Designing a nanobody against an ArnR1-like winged helix-turn-helix protein

The site posed a problem of mixed chemistry: aromatic and aliphatic side chains lay among glutamates and lysines, across helices and a loop at the end of the chain. A binder had to cover the nonpolar surface without burying charges that lacked partners. The target was an ArnR1-like winged helix-turn-helix domain-containing protein from Eubacteriales, possibly just one domain of it. Every structure and binding effect here, however plausible, was computed and never measured.

Target sequence: MSPKQEDIFLHLYAKFKPIDKFFAVKILEDLIIKGELYIEEIYLIFSNRKKAKIRKIIDELYKNHLIQETDKNNKKIYKITNSGEQLIMESYKNHPFF

Starting nanobody: QVQLVESGGGLVQAGGSLRLSCAASGLDASKYLLGWFRQAPGKEREFVAAILRTGTRTYADSVKGRFTISRDNSKNTQYLQMNSLKPEDTAVYYCAAQKLTGLVGKDGLPYWGQGTQVTVSS

This is the structural model for those sequences.
């Protein structure tokens, strides 16, 4: 991981406790796989546990432009952004292939 | 059973082009980060390019602007278009598939092809 990429990564993770980053990554990956998720579907990733924490993580992902929020069928629906996809790809570039 | 099969390697002069293909069977590629790596003699395997099911791509700095990764989901196949080839691109090229599983519970090894030789003569 280059020093510049590592700095971006550390900045984003500095806003999360270590356990929270694993939840954040899981949300981003499920959005990649499934395309879009309603908030209720995001809660189901974690069996409807820790909703207040998950709400905060979603807010931080949105604030940092890693996910986008729209309205569909009178409910909030979430999709990963290009920035969120790049974050996930950078994590795999230097980790699971080596 | 999962199989990744590369093709399209060969001998080419500097400045030339090659198109590598990687056909996959036995997996749902939409759940995988697909990519290419290469290994020159006496060197460690290095990242070349990767692509998500959404079409988002990333490249090693050494190939950016010269190589293009793509995928055809209807054929369960990924491609690496290599242009403006240089002798330093000489390597065995491997396609790879890594399941998206998150940092928590990462437990699968990536699937690898057998590799295809690319030789770029000066």
């Amino acid at each position: 991981m280059s020093p510049k990429q590592e700095d971006i990564f550390l900045h984003l993770y500095a806003k999360f406790k270590p356990i929270d980053k694993f939840f954040a990554v899981k949300i981003l990956e499920d959005l990649i796989i499934k395309g879009e998720l309603y908030i209720e579907e995001i809660y189901l990733i974690f069996s409807n546990r820790k909703k207040a924490k998950i709400r905060k993580i979603i807010d931080e992902l949105y604030k940092n432009h890693l996910i986008q929020e729209t309205d569909k069928n009178n409910k909030k629906i979430y999709k990963i952004t290009n920035s969120g996809e790049q974050l996930i790809m950078e994590s795999y570039k230097n980790h699971p292939f080596f | 059973q999962v199989q990744l099969v590369e093709s399209g390697g060969g001998l080419v002069q500097a400045g030339g082009s090659l198109r590598l293909s990687c056909a996959a069977s036995g997996l749902d590629a939409s759940k995988y980060l697909l990519g290419w790596f290469r290994q020159a003699p006496g060197k460690e395997r290095e990242f070349v390019a990767a692509i998500l099911r959404t079409g988002t791509r990333t490249y090693a700095d050494s190939v950016k602007g010269r190589f293009t990764i793509s995928r055809d989901n209807s054929k369960n196949t990924q491609y690496l278009q290599m242009n403006s080839l240089k002798p330093e691109d000489t390597a065995v090229y491997y396609c790879a598939a890594q399941k998206l599983t998150g940092l928590v519970g990462k437990d699968g090894l990536p699937y690898w092809g057998q590799g295809t030789q690319v030789t770029v003569s000066s």

Numbering runs sequentially along each chain and follows no antibody scheme. All edits were to the nanobody, and each trial was compared with the current lead, initially the starting design.

Trial 1 combined L33Y, Y59V and L100F and scored below the starting design. The binder's L33, in CDR1, had rested against target M89 and Y92, and its L100, in CDR3, against target I32, I33 and Y92. Its Y59, in CDR2, only grazed target K93. Aromatic rings may have crowded the leucine sites, but the variant could not be placed reliably.

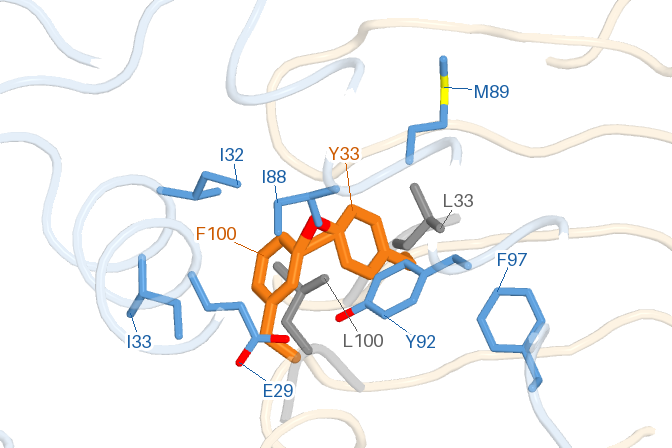
L100F and L33Y near target I32, I33, M89 and Y92, with old side chains gray, new ones orange and target residues blue. Only one of the repeated predictions is pictured each time, with dashes for its possible hydrogen bonds; the text follows the consensus of the predictions, so the two can differ.

Trial 2, L100D with V104I, was strongly disfavored by the calculation, and no dependable complex emerged. Aspartate would bring a charge to the nonpolar patch that binder L100 had covered. That seemed a likelier cause than enlarging V104, the CDR3 residue against target F22, though the edits were not separated.

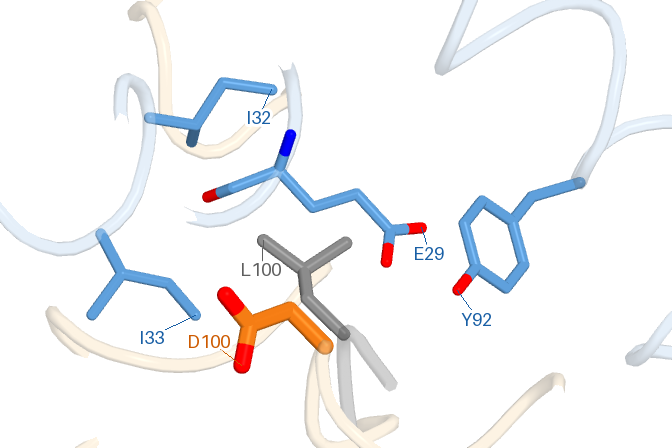
L100D near target E29, I32, I33 and Y92, with the variant laid onto the earlier pose.

Trial 3 made the single edit Q98V, which was predicted to be helpful and entered the lead. This CDR3 glutamine had touched target Y92, whereas valine met both Y92 and F98, plausibly a better match for aromatic rings. The binder's K99, L100 and L103 also gained backbone hydrogen bonds to target Y92, while its G102 lost one to target E29 and its P110 left target F97.

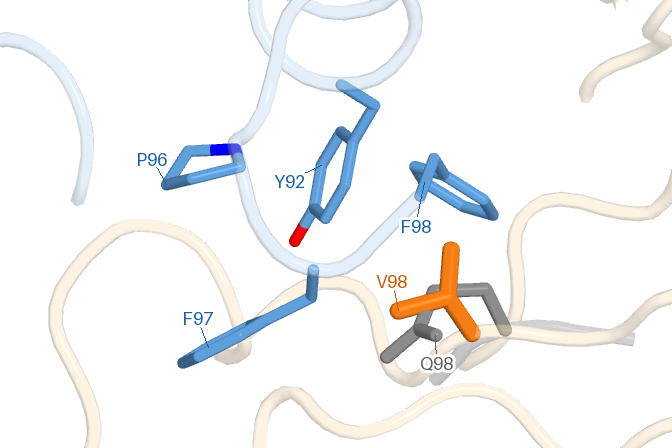
Q98V beside target Y92, P96, F97 and F98.

In trial 4, T56R, L100Y and L103I together scored far below the current lead. Binder T56, in CDR2, had hydrogen-bonded to target E85 and touched M89, while L103, in CDR3, had lain against target V25, S91 and Y92. With L100 changed too, several parts of the interface were altered at once, and no trustworthy pose remained to show which mattered.

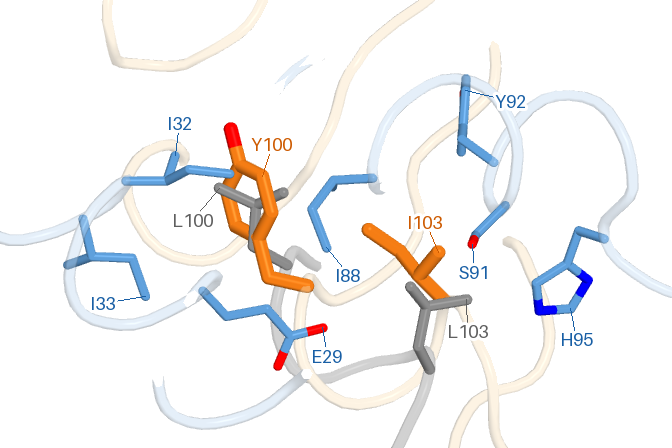
L103I and L100Y near target I32, I33, S91 and Y92.

The calculation disfavored V98N in trial 5. Asparagine kept the contact with target F98 but lost Y92, and binder L103 lost its backbone hydrogen bond to that tyrosine. New contacts from binder Y59 to target K93 and from binder P110 to target F97 did not compensate. Valine had now outscored both amides, suggesting that the position preferred a compact nonpolar group.

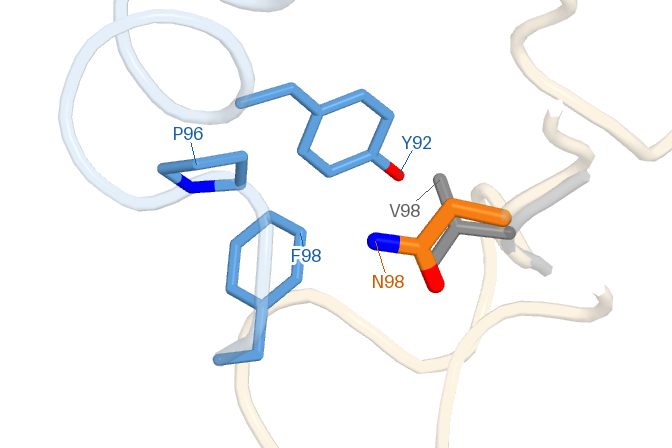
V98N beside target Y92, P96 and F98.

Trial 6 tested T56D alone, and it was predicted to be very harmful. Threonine had offered a hydrogen bond to target E85 and nonpolar surface to M89. No reliable pose was found for aspartate, which would probably repel the glutamate. Since arginine had also appeared in a poor variant, a small neutral donor seemed the safest choice here.

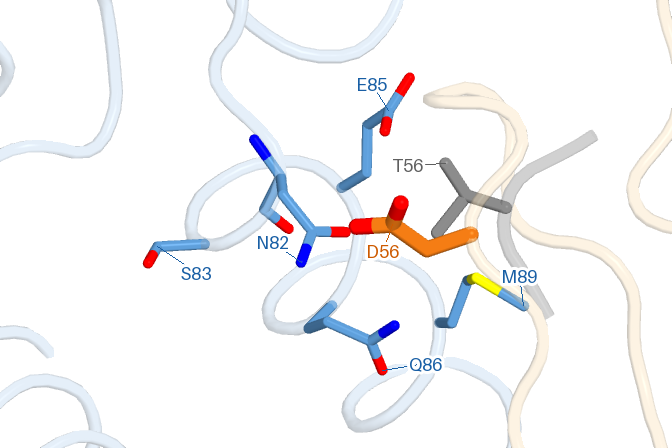
T56D near target E85, Q86 and M89, with the variant laid onto the earlier pose.

Trial 7 paired T54A with P110Q and scored far below the current lead, leaving the binding mode uncertain. Alanine removed the CDR2 hydroxyl with which binder T54 bonded to target E85. Glutamine replaced a rigid CDR3 proline that lay against target F98. Either change could have been responsible.

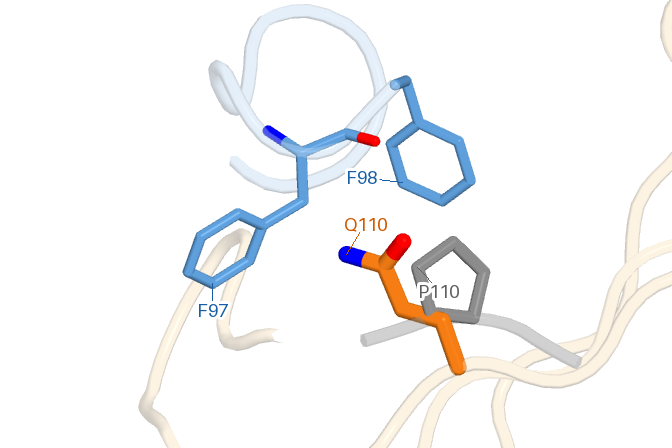
P110Q near target F97 and F98, with the variant laid onto the earlier pose.

L52M, T58V and T101I, in trial 8, were heavily disfavored by the calculation. In the binder's CDR2, L52 had fitted among target I32, E85 and M89, and T58 had touched M89. Its T101, in CDR3, only brushed target K26, E29 and Y92. The variant had no convincing placement, so added nonpolar surface alone was apparently not enough.

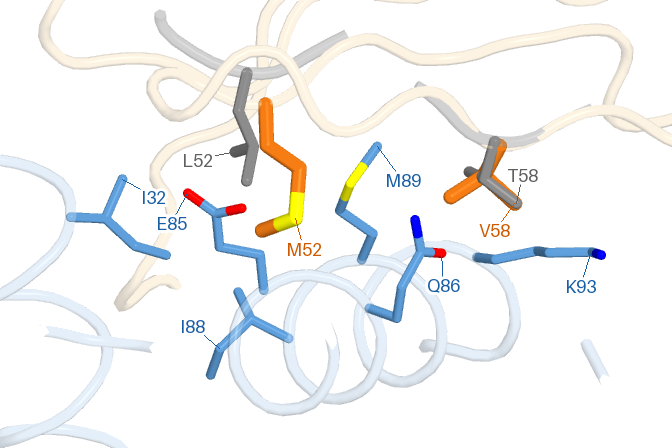
L52M and T58V near target I32, E85 and M89, with the variant laid onto the earlier pose.

Trial 9 introduced L33P, Y59N and L103Y, a set predicted to be very harmful. Binder Y59 had no lasting contact to lose, but both leucines had flanked target Y92. Proline might have distorted the backbone, and tyrosine might have been too large beside target V25. Without a credible complex, both remained guesses.

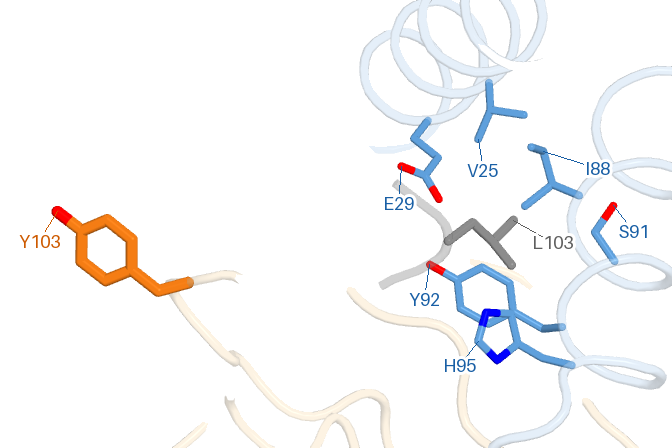
L103Y near target V25, S91 and Y92, with the variant laid onto the earlier pose.

With K99F and L103R, trial 10 scored below the current lead. Arginine left the leucine's site among target V25, S91 and Y92 and lay against F22, which binder V104 no longer reached. Phenylalanine only skimmed target Y92. Backbone hydrogen bonds to that tyrosine disappeared at binder positions 99, 100, 102 and 103, a loss that probably outweighed the bond regained between binder G102 and target E29.

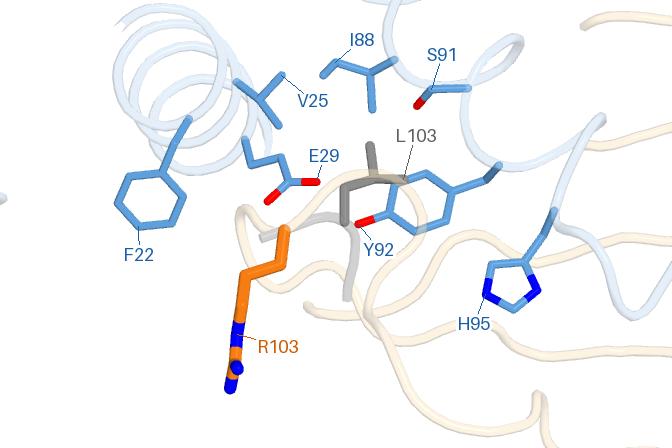
L103R near target F22, V25, S91 and Y92.

Trial 11 brought R53W and T101G, which the calculation favored, and both were carried forward. In CDR2, tryptophan settled against target I32 and I33, which arginine had only grazed. Glycine made backbone hydrogen bonds to target E29 and Y92, perhaps because removing the side chain let the loop approach more closely. Binder L103 gained contact with target I88, although it and L100 lost their backbone bonds to Y92. Neither edit could be credited alone.

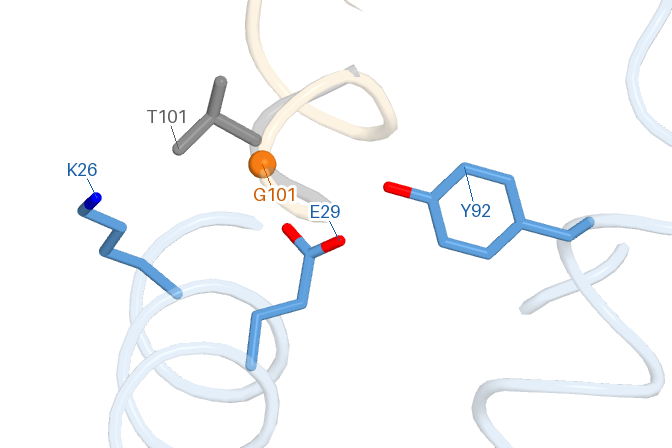
T101G beside target K26, E29 and Y92.

In trial 12, T58S, G102L and K106E scored above the current lead and replaced it. Binder L102 kept the glycine's backbone hydrogen bond to target Y92 and added side-chain contact with Y92, H95 and F97. Further along CDR3, glutamate formed a salt bridge with target K26, where the like-charged lysine had made no stable contact. Serine preserved the contact with target M89, while binder P110 regained target F97 and binder L103 lost target I88. The added nonpolar coverage and the charge pairing were both plausible contributors.

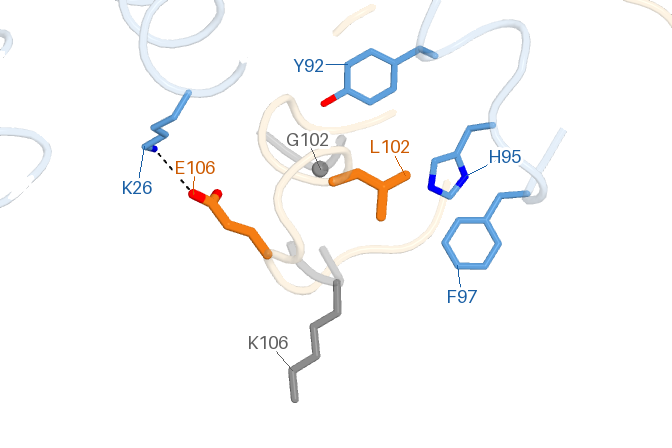
G102L and K106E with target K26, Y92, H95 and F97.

Trial 13, comprising S30G, L100G and P110A, was predicted to be very harmful. Binder S30, in CDR1, had only a marginal contact with target I33 to lose. Glycine at position 100, however, uncovered target I32 and I33 and merely brushed E29 and Y92, while alanine kept target F97 but lost F98. Binder L109 also left target F97, and binder R57 lost its backbone bond to target Q86. The stripped nonpolar surface probably outweighed gains at binder W53 and L102.

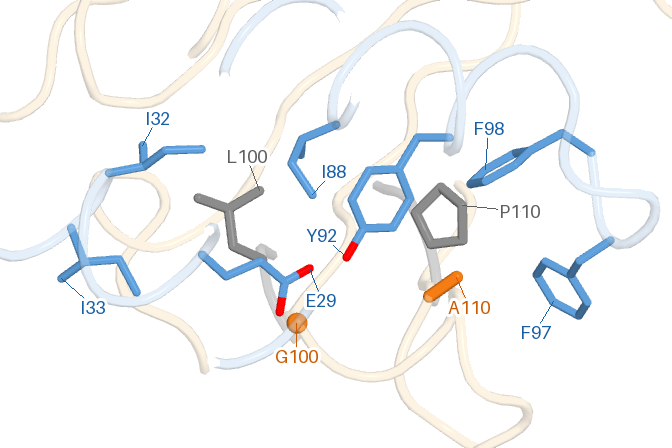
L100G and P110A near target I32, I33, Y92, F97 and F98.

The calculation disfavored trial 14, which combined L33I, L103W and V104I. Binder I33 kept the leucine's partners, target M89 and Y92. Tryptophan retained target V25 but exchanged S91 and Y92 for I8, and binder I104 held target F22 and K26 while losing V25. The larger side chains seemed to fit this helical face less well.

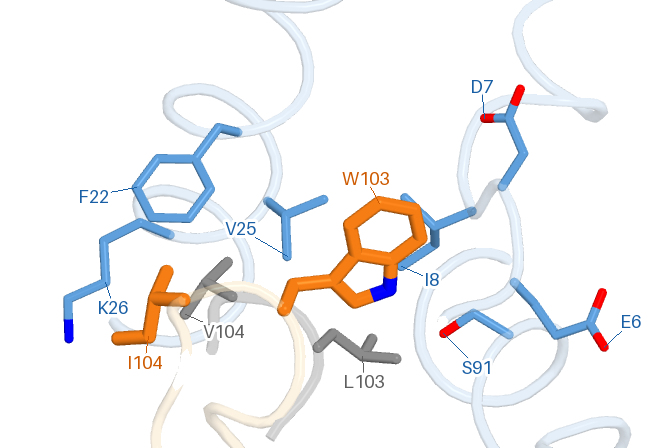
L103W and V104I near target I8, F22, V25, K26 and S91.

Trial 15 was K31N, predicted to be harmless but no improvement, so the lead stayed unchanged. Lysine and asparagine at this CDR1 position both made only glancing contact with target I33, consistent with a place on the rim of the interface.

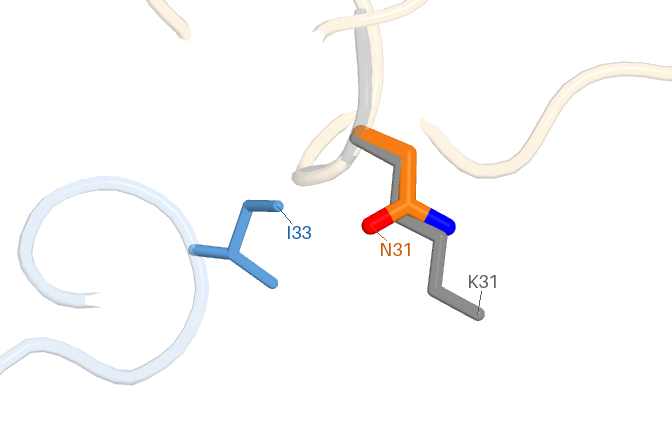
K31N near target I33.

S30M, K99W and V104Y scored below the current lead in trial 16. Methionine remained peripheral to target I33, and tryptophan gained a backbone hydrogen bond to target Y92. Tyrosine kept target F22 and K26, added a hydrogen bond to K26 and reached E29, but gave up V25. The contacts did not clearly explain the decline, although V104I had lost V25 too.

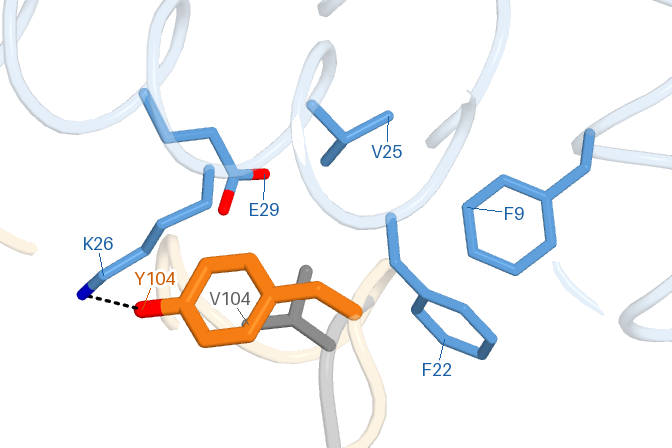
V104Y near target F22, V25, K26 and E29.

Trial 17 joined L33A, L100G and L103I and was strongly disfavored by the calculation. All three binder leucines had bordered target Y92. Trimming two and reshaping the third presumably removed much of the fit around that ring, and the variant could not be positioned with confidence.

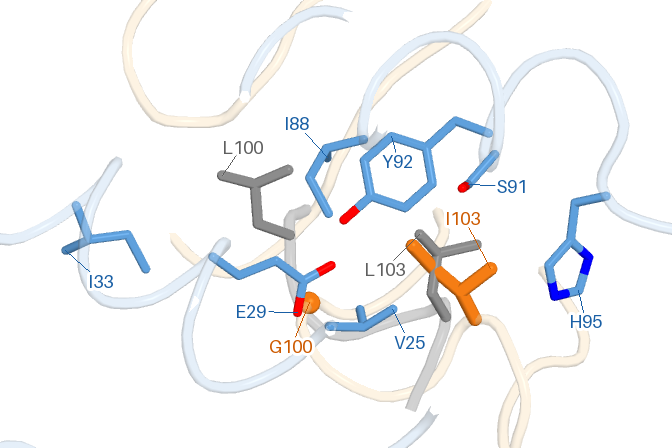
L103I and L100G near target V25, I33, S91 and Y92.

For trial 18, L52T and L109W were predicted to be very harmful, with no reliable complex. Threonine offered less reach than binder L52 toward target I32 and M89, while tryptophan added bulk where L109, in CDR3, had met target F97. Both a shorter and a longer replacement for L52 had now appeared in poor variants, though neither alone.

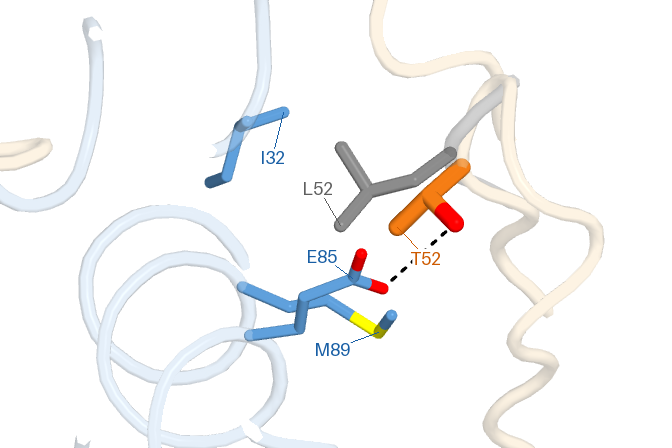
L52T near target I32, E85 and M89.

Trial 19, L33D with L100G, scored far below the current lead. The nanobody took a different pose, with aspartate leaving target M89 and Y92 to hydrogen-bond with H95, and glycine making no sustained contact. The new bond was probably a consequence of losing the original nonpolar fit.

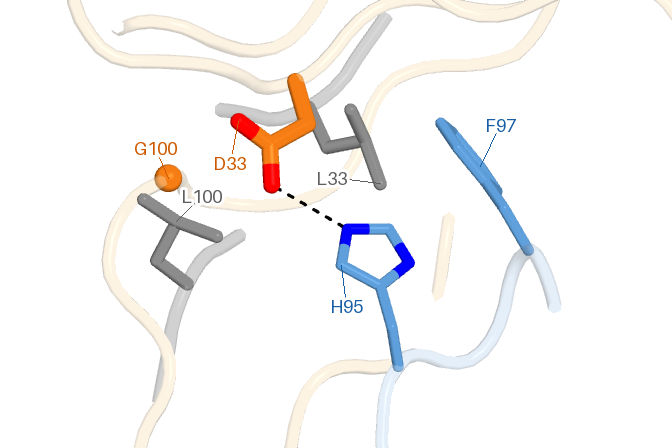
L100G and L33D with target H95 and F97, the old binder laid onto the new pose.

The best design came from trial 12 and carried R53W, T58S, Q98V, T101G, G102L and K106E. It scored far above the starting nanobody, and its predicted interface was moderately confident.

Final sequence: QVQLVESGGGLVQAGGSLRLSCAASGLDASKYLLGWFRQAPGKEREFVAAILWTGTRSYADSVKGRFTISRDNSKNTQYLQMNSLKPEDTAVYYCAAVKLGLLVGEDGLPYWGQGTQVTVSS

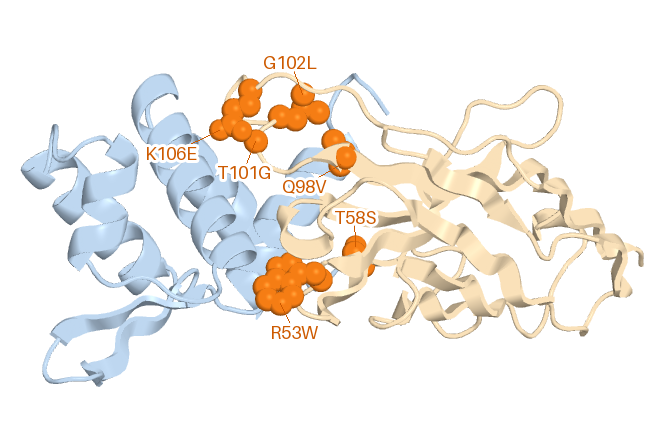
The final complex, with the target pale blue, the binder pale orange and side chains that differ from the start as orange spheres.

The predictions favored a binder that surrounded target Y92 with aliphatic side chains and backbone hydrogen bonds. Binder L33, V98, L100, L102 and L103 supplied the side chains, and G101 and L102 the bonds. Around that core, binder L52 and L100 covered target I32, binder V104 met target F22 and V25, and binder L109, P110 and framework F37 and W112 covered target F97 and F98. Binder W53 belonged to a favored pair of edits, but in the final model its steady contact was a hydrogen bond to the backbone of target I32.

At the polar edges, the predictions favored small neutral donors at binder positions 54 and 56 facing target E85, and an acid at 106 facing target K26. The clearest things to avoid were an acid at binder position 56 and an amide at 98, both tested singly. Every variant that replaced binder L33, L52, L100, L103, V104 or P110 also scored lower, whether the replacement was larger, smaller or similar in size. Those edits always came in combinations, so they argued for keeping these nonpolar shapes without showing that each was indispensable.